Q: The target is a DUF493 domain-containing protein from Acidobacteriota.

Target sequence: MTTCPRPEQTFPQRVPFKIIGRGADMDPAAMAALIQTHLGPQPEADRAHGTAAKGAYTSYTFWVTLPHADAEAPLRAALQGLPGVVMQL

Starting antibody Fv, each chain numbered sequentially: VH: QVQLVQSGAEVKKPGASVKVSCKASGYTFTDSIINWVRQAPGQGLEWMGWIWIDYNFTDYAQKVQGRVTMTADTSTSTAYMDLRSLRSDDTAVYYCARDDFIGDTSFMDVWGQGTTVTVSS VL: DIVMTQTPLSLSVTPGQPASISCKSSQSVLSSDGKNYLYWYLQKPGQPPQLLIYEASNRFSGVPDRFSGSGSGTDFTLKISRVEAEDVGIYYCMQTAEIPETFGQGTKVEIK

A model of the two together, with the target as the first chain:
Amino acid sequence: MTTCPRPEQTFPQRVPFKIIGRGADMDPAAMAALIQTHLGPQPEADRAHGTAAKGAYTSYTFWVTLPHADAEAPLRAALQGLPGVVMQL
Amino acid sequence: QVQLVQSGAEVKKPGASVKVSCKASGYTFTDSIINWVRQAPGQGLEWMGWIWIDYNFTDYAQKVQGRVTMTADTSTSTAYMDLRSLRSDDTAVYYCARDDFIGDTSFMDVWGQGTTVTVSS
Amino acid sequence: DIVMTQTPLSLSVTPGQPASISCKSSQSVLSSDGKNYLYWYLQKPGQPPQLLIYEASNRFSGVPDRFSGSGSGTDFTLKISRVEAEDVGIYYCMQTAEIPETFGQGTKVEIK
Repeated sequence: MTTCPRPEQTFPQRVPFKIIGRGADMDPAAMAALIQTHLGPQPEADRAHGTAAKGAYTSYTFWVTLPHADAEAPLRAALQGLPGVVMQL
Repeated sequence: QVQLVQSGAEVKKPGASVKVSCKASGYTFTDSIINWVRQAPGQGLEWMGWIWIDYNFTDYAQKVQGRVTMTADTSTSTAYMDLRSLRSDDTAVYYCARDDFIGDTSFMDVWGQGTTVTVSS
Repeated sequence: DIVMTQTPLSLSVTPGQPASISCKSSQSVLSSDGKNYLYWYLQKPGQPPQLLIYEASNRFSGVPDRFSGSGSGTDFTLKISRVEAEDVGIYYCMQTAEIPETFGQGTKVEIK
């Protein structure tokens, strides 16, 4: 069976994480803390986050640097467990 | 080249249903929200609701809650708005509008051409 | 629901003259993130709305610099420094701070 090649198989890799949920219940500082716990300190340019709101919902965007392919799934699981988080991209 | 193309005009009787389609092209459909906005003749714009395509996650305006269902078919890149139990005051042009949420902003940047729905006895 | 109130509801402008449209919201549209979730749209005759200004003061791509938005919280203004014939239509302010998203009544701009 032929696997489809994926671009950006090289690491470390900078990717955007979009975390969406109820704005009143979420805390972006808690998200940043989880990122640092799982991935270590992030570059200074990536310590800020983007924000967009739509009604009761807020989207936070963190650019993260993944050191290897296995780093993403545990971090996304931890982020999903934070208060107010509904979905991720 | 981003485009939203809507289905054609509809004439309906009170009590019927209408399903308007909105076919997207030129971007990644699953990364967006589709809003539905209507405009009665000679009136202003009225937001009806939105659907987050990838998660089938919806919010509806209270005025239409219970009568509207917004869905999407990702295999055809098409969003749908189904409005039931039609009344004469549902006569309007119905627009779909993309919200590009991925870019750290939220705004309706691309609109469909509109679909006229006329509800008359 | 946040009520959006536009004034005036109608404007007749001599070509090349400025125009100014006020939008007031019944509740603040300024979020804790520091953004005003306030937008300006133009609906030209026979066309769908098109975005002019997002987040109170940012011009959308391709919008001429004669359009400017200002304000914060509950009071917002759209200015057109020199009105041109192509600017004819109905201008709407709109908020996305709360569901339902709401539009102002519209301001019809005409050339006299």

All structures and binding outcomes here are computed, not measured.

The first design has glutamine in place of VL Lys35, which hydrogen-bonds to the backbone of target Thr51, and tyrosine in place of VL Ile99, which rests against target Gly55. What outcome do you anticipate?

A: A decline in predicted binding. No reliable pose emerges, so the lost lysine bond and crowding by tyrosine are only possible explanations. The starting Fv remains the parent sequence.

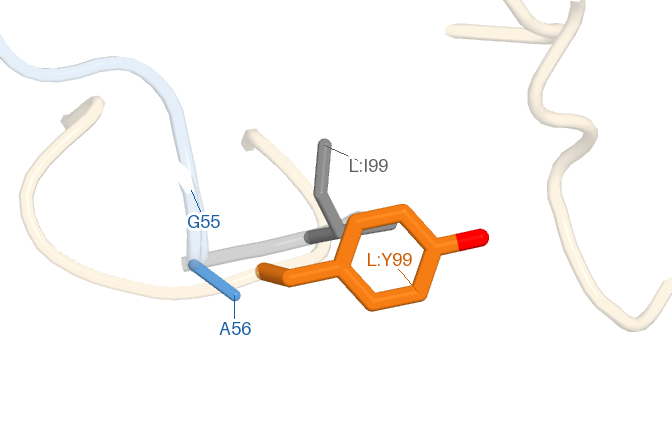
Tyrosine in place of VL Ile99, overlaid on the earlier pose near target Gly55 and Ala56, with the old side chain gray, the new orange and the target blue. In every panel, a dashed line is a polar contact in that particular model; the text follows the consensus of the predictions, so the two can differ.

Q: Next come phenylalanine in place of both VH Trp52 and Tyr55, and tyrosine in place of VH Ile102. Both old rings touch target Met87, the tryptophan also meets Ile20, and the isoleucine contacts target Lys18, including a backbone hydrogen bond. The predicted effect?

A: None, essentially. VH Phe52 meets target Tyr57, Phe55 keeps target Met87, and Tyr102 lies against target Lys18 and Leu89 without the backbone bond. Gains and losses may cancel, and the parent sequence stays.

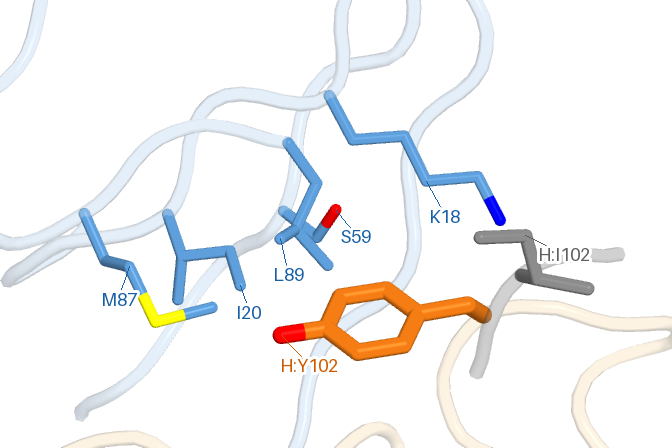
Tyrosine in place of VH Ile102, near target Lys18 and Leu89.

Q: VL Asp33 sits against target Thr51. Does lysine in its place hurt binding?

A: No, it is predicted to help greatly, and this becomes the parent sequence. The lysine has no steady partner, but the pose shifts: VH Trp52 gains target Ala52, Lys54 and Ser59, while VH Ile102 leaves target Lys18. The charge reversal probably acts indirectly, favoring a pose that seats the tryptophan more fully.

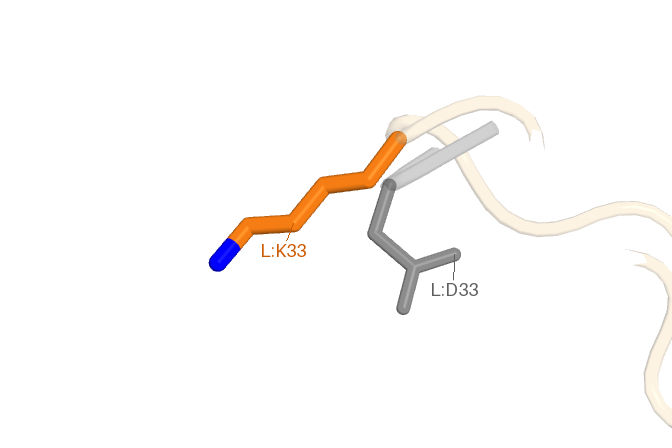
Lysine in place of VL Asp33, with the old binder overlaid on the new pose.

Q: In VH, take glutamine in place of Asp54, leucine in place of Phe57 and tyrosine in place of Gly103. On the target, the aspartate pairs with Lys18 and touches Leu89, the ring meets Ile20, Tyr57 and Val86, and the glycine grazes Thr51. Would this beat the parent sequence?

A: Probably not; it is predicted to fall far short, with no dependable pose. Losing a salt bridge, losing a ring or crowding the loop could each contribute.

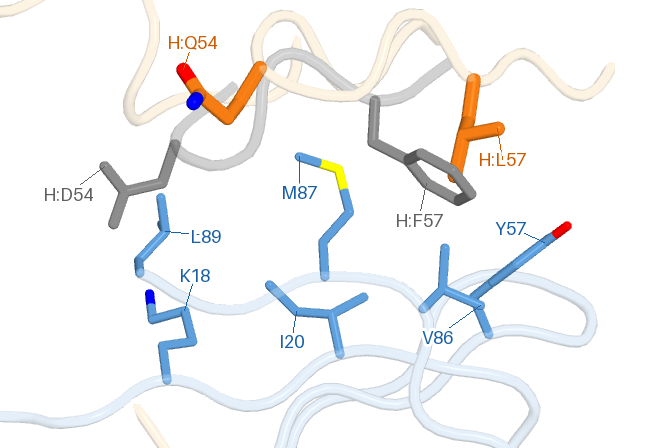
Leucine in place of VH Phe57 and glutamine in place of VH Asp54, near target Lys18, Ile20 and Tyr57.

Q: Is complex formation favored by leucine in place of both VH Phe101, which touches target Ala52, and VL Ala97, which has no steady contact?

A: Favored, in the prediction, and both substitutions are carried forward. Neither leucine holds a target contact, so the contacts leave the gain unexplained.

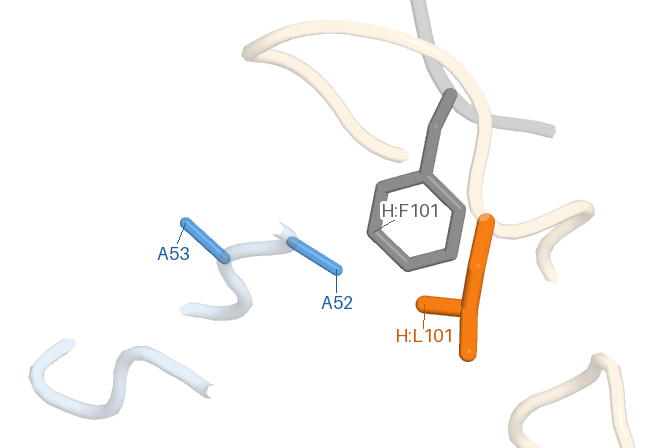
Leucine in place of VH Phe101, near target Ala52 and Ala53.

Q: What do you expect from valine in place of VH Ile33, which touches target Lys54, with glycine in place of VH Asp104, which has no steady partner?

A: A large decline in predicted binding. Valine still reaches target Lys54, and glycine gains nothing. Glycine might loosen CDR-H3, but the contacts show no cause.

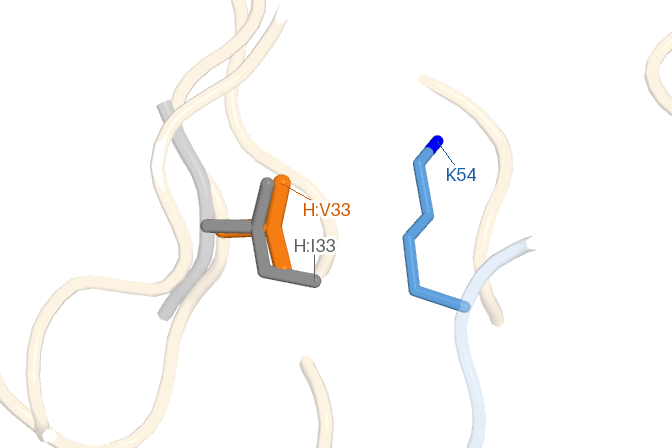
Valine in place of VH Ile33, beside target Lys54.

Q: Now phenylalanine in place of both VH Tyr55 and Leu101. The leucine lacks a partner, while the tyrosine nestles among target Lys18, Ile19, Ile20, Ser59, Met87 and Leu89, hydrogen-bonding to Ser59 and the Ile19 backbone. The predicted consequence?

A: Decline. VH Phe55 keeps the packing but loses both hydrogen bonds, and Phe101 regains target Ala52. The missing hydroxyl is a plausible cause, though undoing the earlier leucine may also matter.

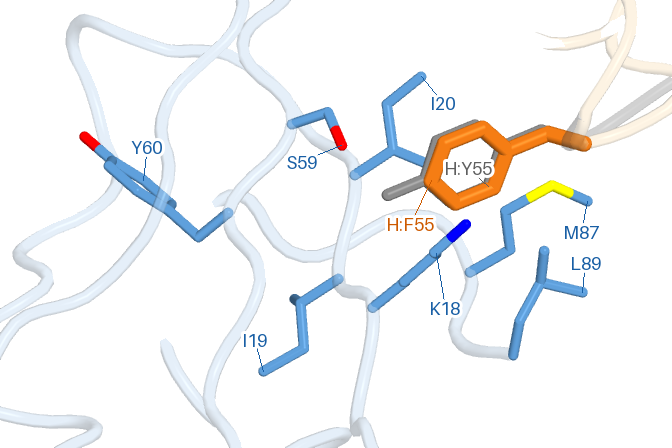
Phenylalanine in place of VH Tyr55, near target Ile19, Ser59 and Met87.

Q: VH Asp100 makes no lasting target contact. Does lysine in its place hurt?

A: No, predicted binding is essentially unchanged. Lysine finds no partner either, which may be why the opposite charge is tolerated. The parent sequence keeps aspartate.

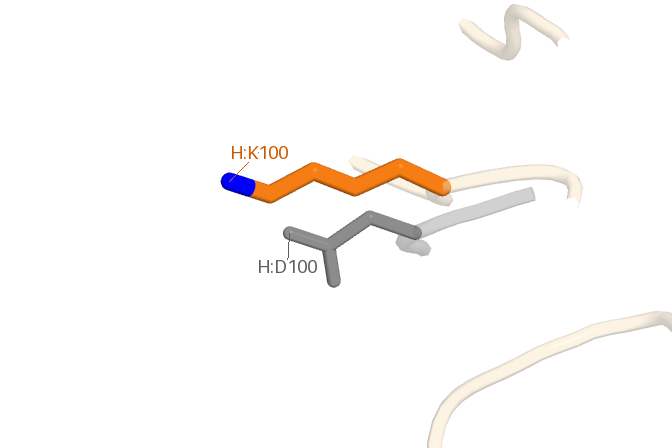
Lysine in place of VH Asp100.

Q: VH Phe57 lies against target Ile20, Tyr57, Val86 and Met87. Would tryptophan in its place beat the parent sequence?

A: Probably not; modelled binding falls short. Tryptophan loses target Val86, and VH Trp52 loses target Ala52 and Ala53. Despite new contacts elsewhere, the larger ring seems to fit this patch less well.

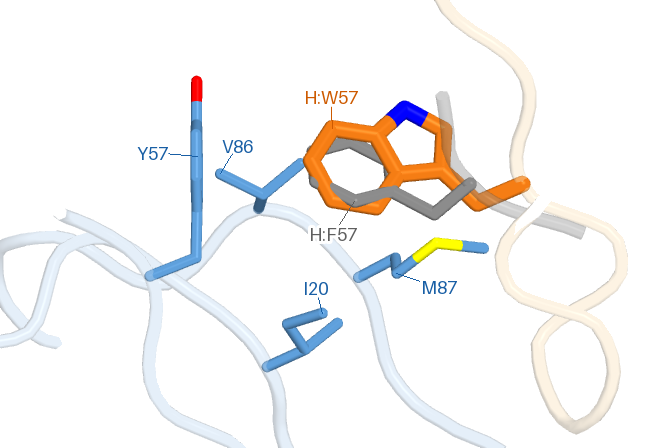
Tryptophan in place of VH Phe57, near target Ile20, Tyr57, Val86 and Met87.

Q: VH Trp52 spans target Ile20, Ala52, Ala53, Lys54, Tyr57 and Ser59. Does phenylalanine in its place favor or disfavor the complex?

A: It strongly disfavors it in the prediction, leaving no trustworthy pose. The smaller ring probably cannot cover that surface. The second design tolerates this substitution, but alongside others and in a pose that asks less of the tryptophan.

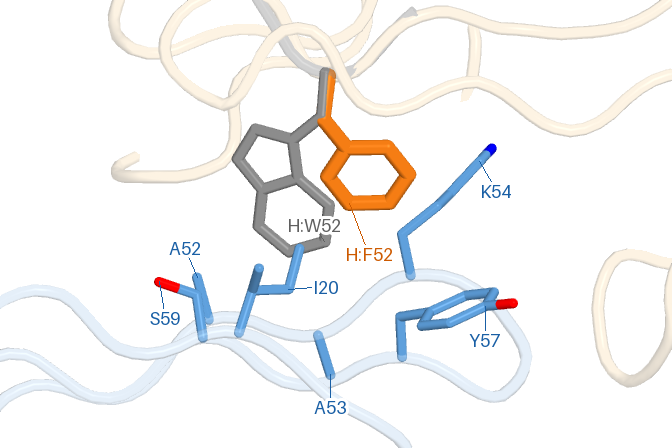
Phenylalanine in place of VH Trp52, overlaid on the earlier pose near target Ile20, Lys54 and Tyr57.

Q: In VH, what about valine in place of Ile33, lysine in place of Asp100 and serine in place of Thr105? Only the isoleucine has a steady contact, with target Lys54.

A: A predicted improvement, and all three join the parent sequence. Valine keeps target Lys54, lysine stays free, and serine brushes target Ala53. VH Gly103 gains a backbone hydrogen bond with target Thr51, VH Ser106 reaches target Lys54, and VL Ser32 meets target Ala24. CDR-H3 may settle better, though no single substitution can take credit. Valine's presence here casts suspicion on Gly104 in the sixth design.

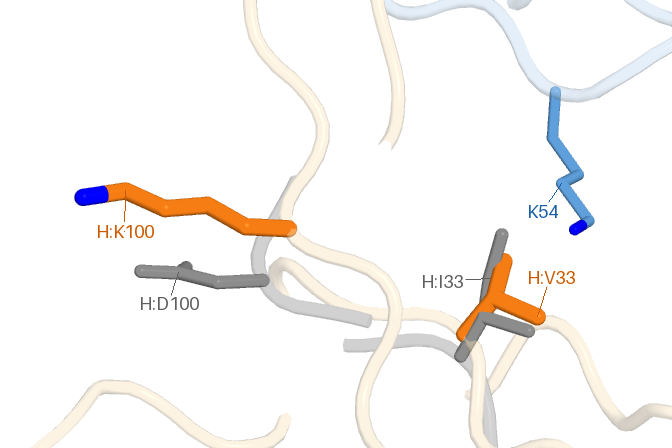
Valine in place of VH Ile33 and lysine in place of VH Asp100, with target Lys54.

Q: Next is leucine in place of both VH Trp52 and Phe57, which share target Ile20 and Tyr57, with isoleucine in place of VH Leu101, now touching target Ala52. Your prediction?

A: Decline, and a steep one, without a credible pose. Leucines probably cannot replace the broad, flat faces of two aromatic rings.

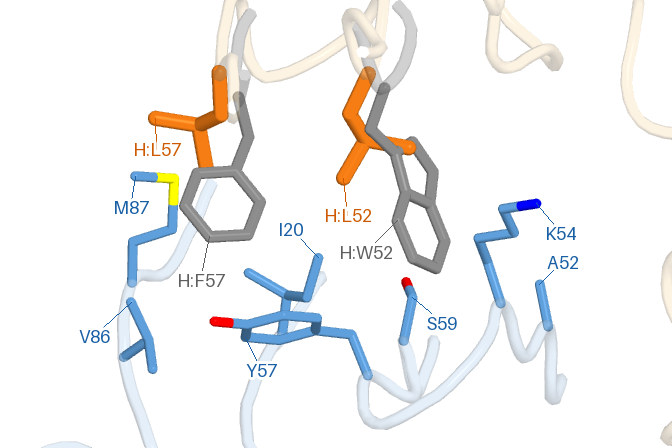
Leucine in place of VH Trp52 and Phe57, overlaid on the earlier pose near target Ile20 and Tyr57.

Q: Consider tyrosine in place of VH Phe57, on its hydrophobic patch, and alanine in place of VL Lys33, which now hydrogen-bonds to target Tyr60. Does that hurt?

A: Yes, it hurts predicted binding. The new tyrosine hydrogen-bonds to target Tyr57 but loses target Ile20 and Met87, and alanine drops the lysine's bond. Either loss could outweigh the gain.

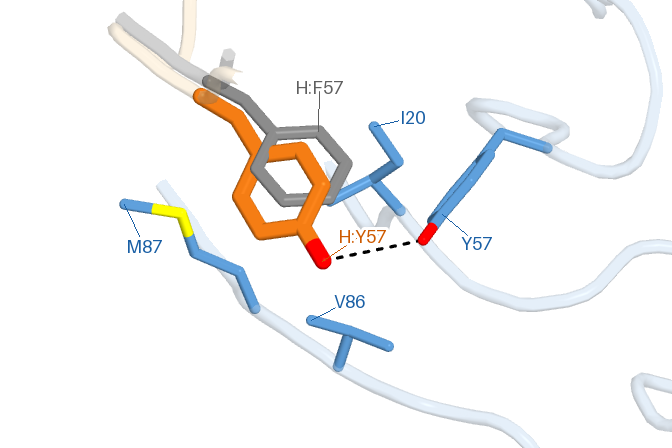
Tyrosine in place of VH Phe57, near target Ile20, Tyr57, Val86 and Met87.

Q: In VH, take asparagine in place of Leu101, glutamine in place of Asp104 and aspartate in place of Ser106. On the target, the leucine touches Ala52, the old aspartate grazes Thr51 and Ala53, and the serine meets Lys54. Would this beat the parent sequence?

A: Probably not; expected binding is far weaker, and the pose is uncertain. An extra acid near target Lys54 is not enough here, perhaps because these substitutions reshape CDR-H3.

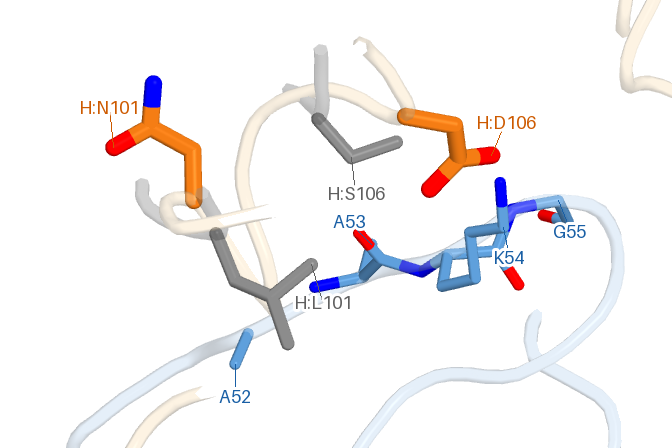
Aspartate in place of VH Ser106 and asparagine in place of VH Leu101, overlaid on the earlier pose near target Ala52 and Lys54.

Q: Is the complex favored by valine in place of VH Tyr55, which bonds to target Ile19 and Ser59, with methionine in place of VH Phe57, on the patch around target Val86?

A: Disfavored, by prediction. Valine retains only target Ile20 and Leu89, with neither hydrogen bond, and methionine misses target Val86. The rings seem to fill this surface better.

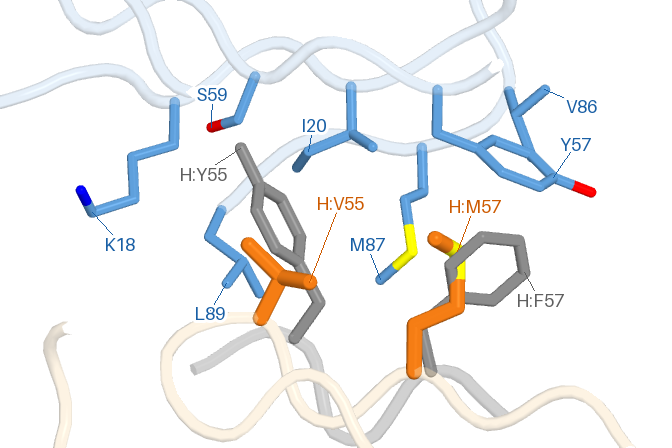
Valine in place of VH Tyr55 and methionine in place of VH Phe57, near target Ile20, Val86 and Leu89.

Q: What do you anticipate from isoleucine in place of VH Leu101, against target Ala52, and serine in place of VH Asp104, which skims target Thr51 and Ala53?

A: A decline in modelled binding. Isoleucine keeps target Ala52 and serine skims Ala53, but VH Gly103 loses its bond to target Thr51, and VH Trp50 and Trp52 each lose a contact. The loop backbone may be displaced.

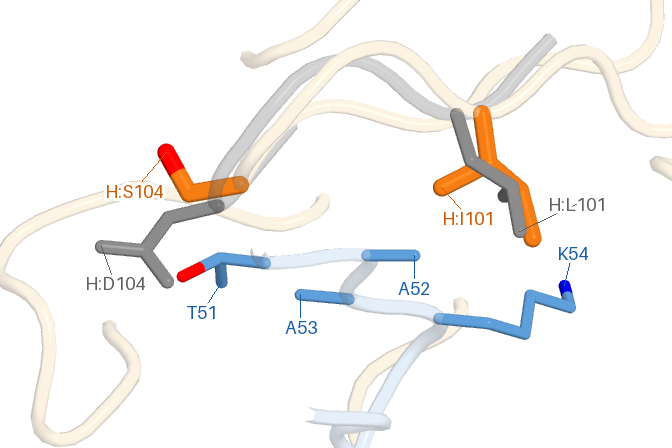
Isoleucine in place of VH Leu101 and serine in place of VH Asp104, near target Thr51 through Lys54.

Q: Now glycine in place of VH Tyr55, with its packing and two hydrogen bonds, and glutamate in place of VH Gly103, which bonds backbone to backbone with target Thr51 and Ala53. A verdict on the predicted effect?

A: Decline, a large one. No pose is reliable, but removing the ring probably leaves a gap, and glutamate may obstruct the close backbone pairing.

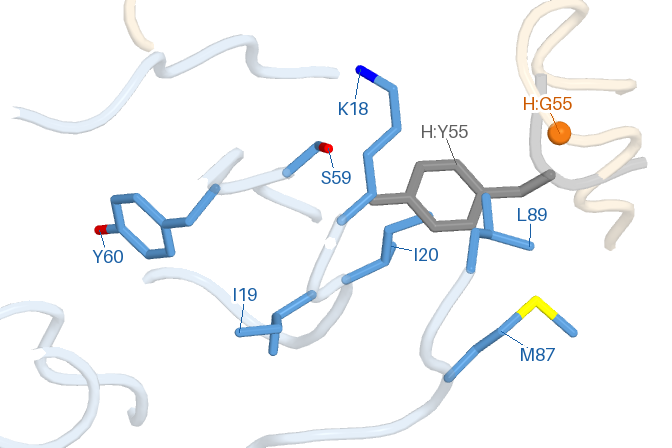
Glycine in place of VH Tyr55, near target Ile19, Ser59 and Met87.

Q: VH Val33 touches target Lys54. Does alanine in its place hurt?

A: Yes, predicted binding suffers greatly. Alanine still touches target Lys54, but VH Leu101 trades target Ala52 for Lys54, VH Phe57 loses target Met87, and VL Ser32 loses target Ala24. A branched side chain may brace the surrounding loops.

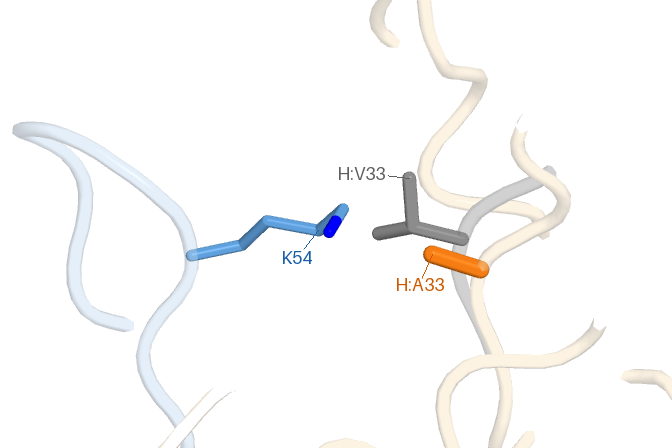
Alanine in place of VH Val33, beside target Lys54.

Q: Which design is best overall?

A: The eleventh, predicted to bind far better than the start, with a confidently modelled interface. It carries VH Val33, Lys100, Leu101 and Ser105, and VL Lys33 and Leu97.

Its sequence: VH: QVQLVQSGAEVKKPGASVKVSCKASGYTFTDSVINWVRQAPGQGLEWMGWIWIDYNFTDYAQKVQGRVTMTADTSTSTAYMDLRSLRSDDTAVYYCARDKLIGDSSFMDVWGQGTTVTVSS VL: DIVMTQTPLSLSVTPGQPASISCKSSQSVLSSKGKNYLYWYLQKPGQPPQLLIYEASNRFSGVPDRFSGSGSGTDFTLKISRVEAEDVGIYYCMQTLEIPETFGQGTKVEIK

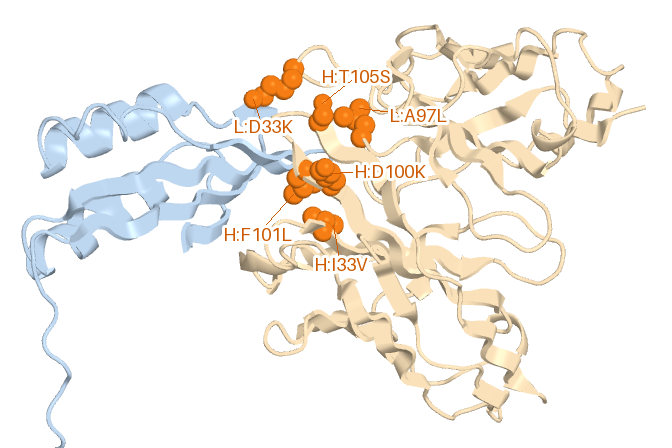
The final complex, with the target pale blue, the binder pale orange and side chains that differ from the start as orange spheres.

Q: What does this target want from a binder?

A: The predictions favor aromatic CDR-H2 side chains over the target's strands: tryptophan at VH 52 for breadth, tyrosine at VH 55 for packing and hydrogen bonds, and phenylalanine at VH 57 for the hydrophobic patch. Acids meet the target's lysines, VH Asp54 pairing with Lys18, and VH Asp99 and VL Glu101 with Lys54, though no design tests these acids alone.

They also favor lysine over aspartate at VL 33, valine or isoleucine at VH 33, and a CDR-H3 that keeps Leu101, Gly103 and Asp104, with the glycine bonding to the target's backbone. They argue against shrinking the aromatic rings, enlarging VH Phe57 or trimming VH 33 to alanine. Much of the CDR-H3 evidence comes from combined substitutions, so its individual preferences are less certain.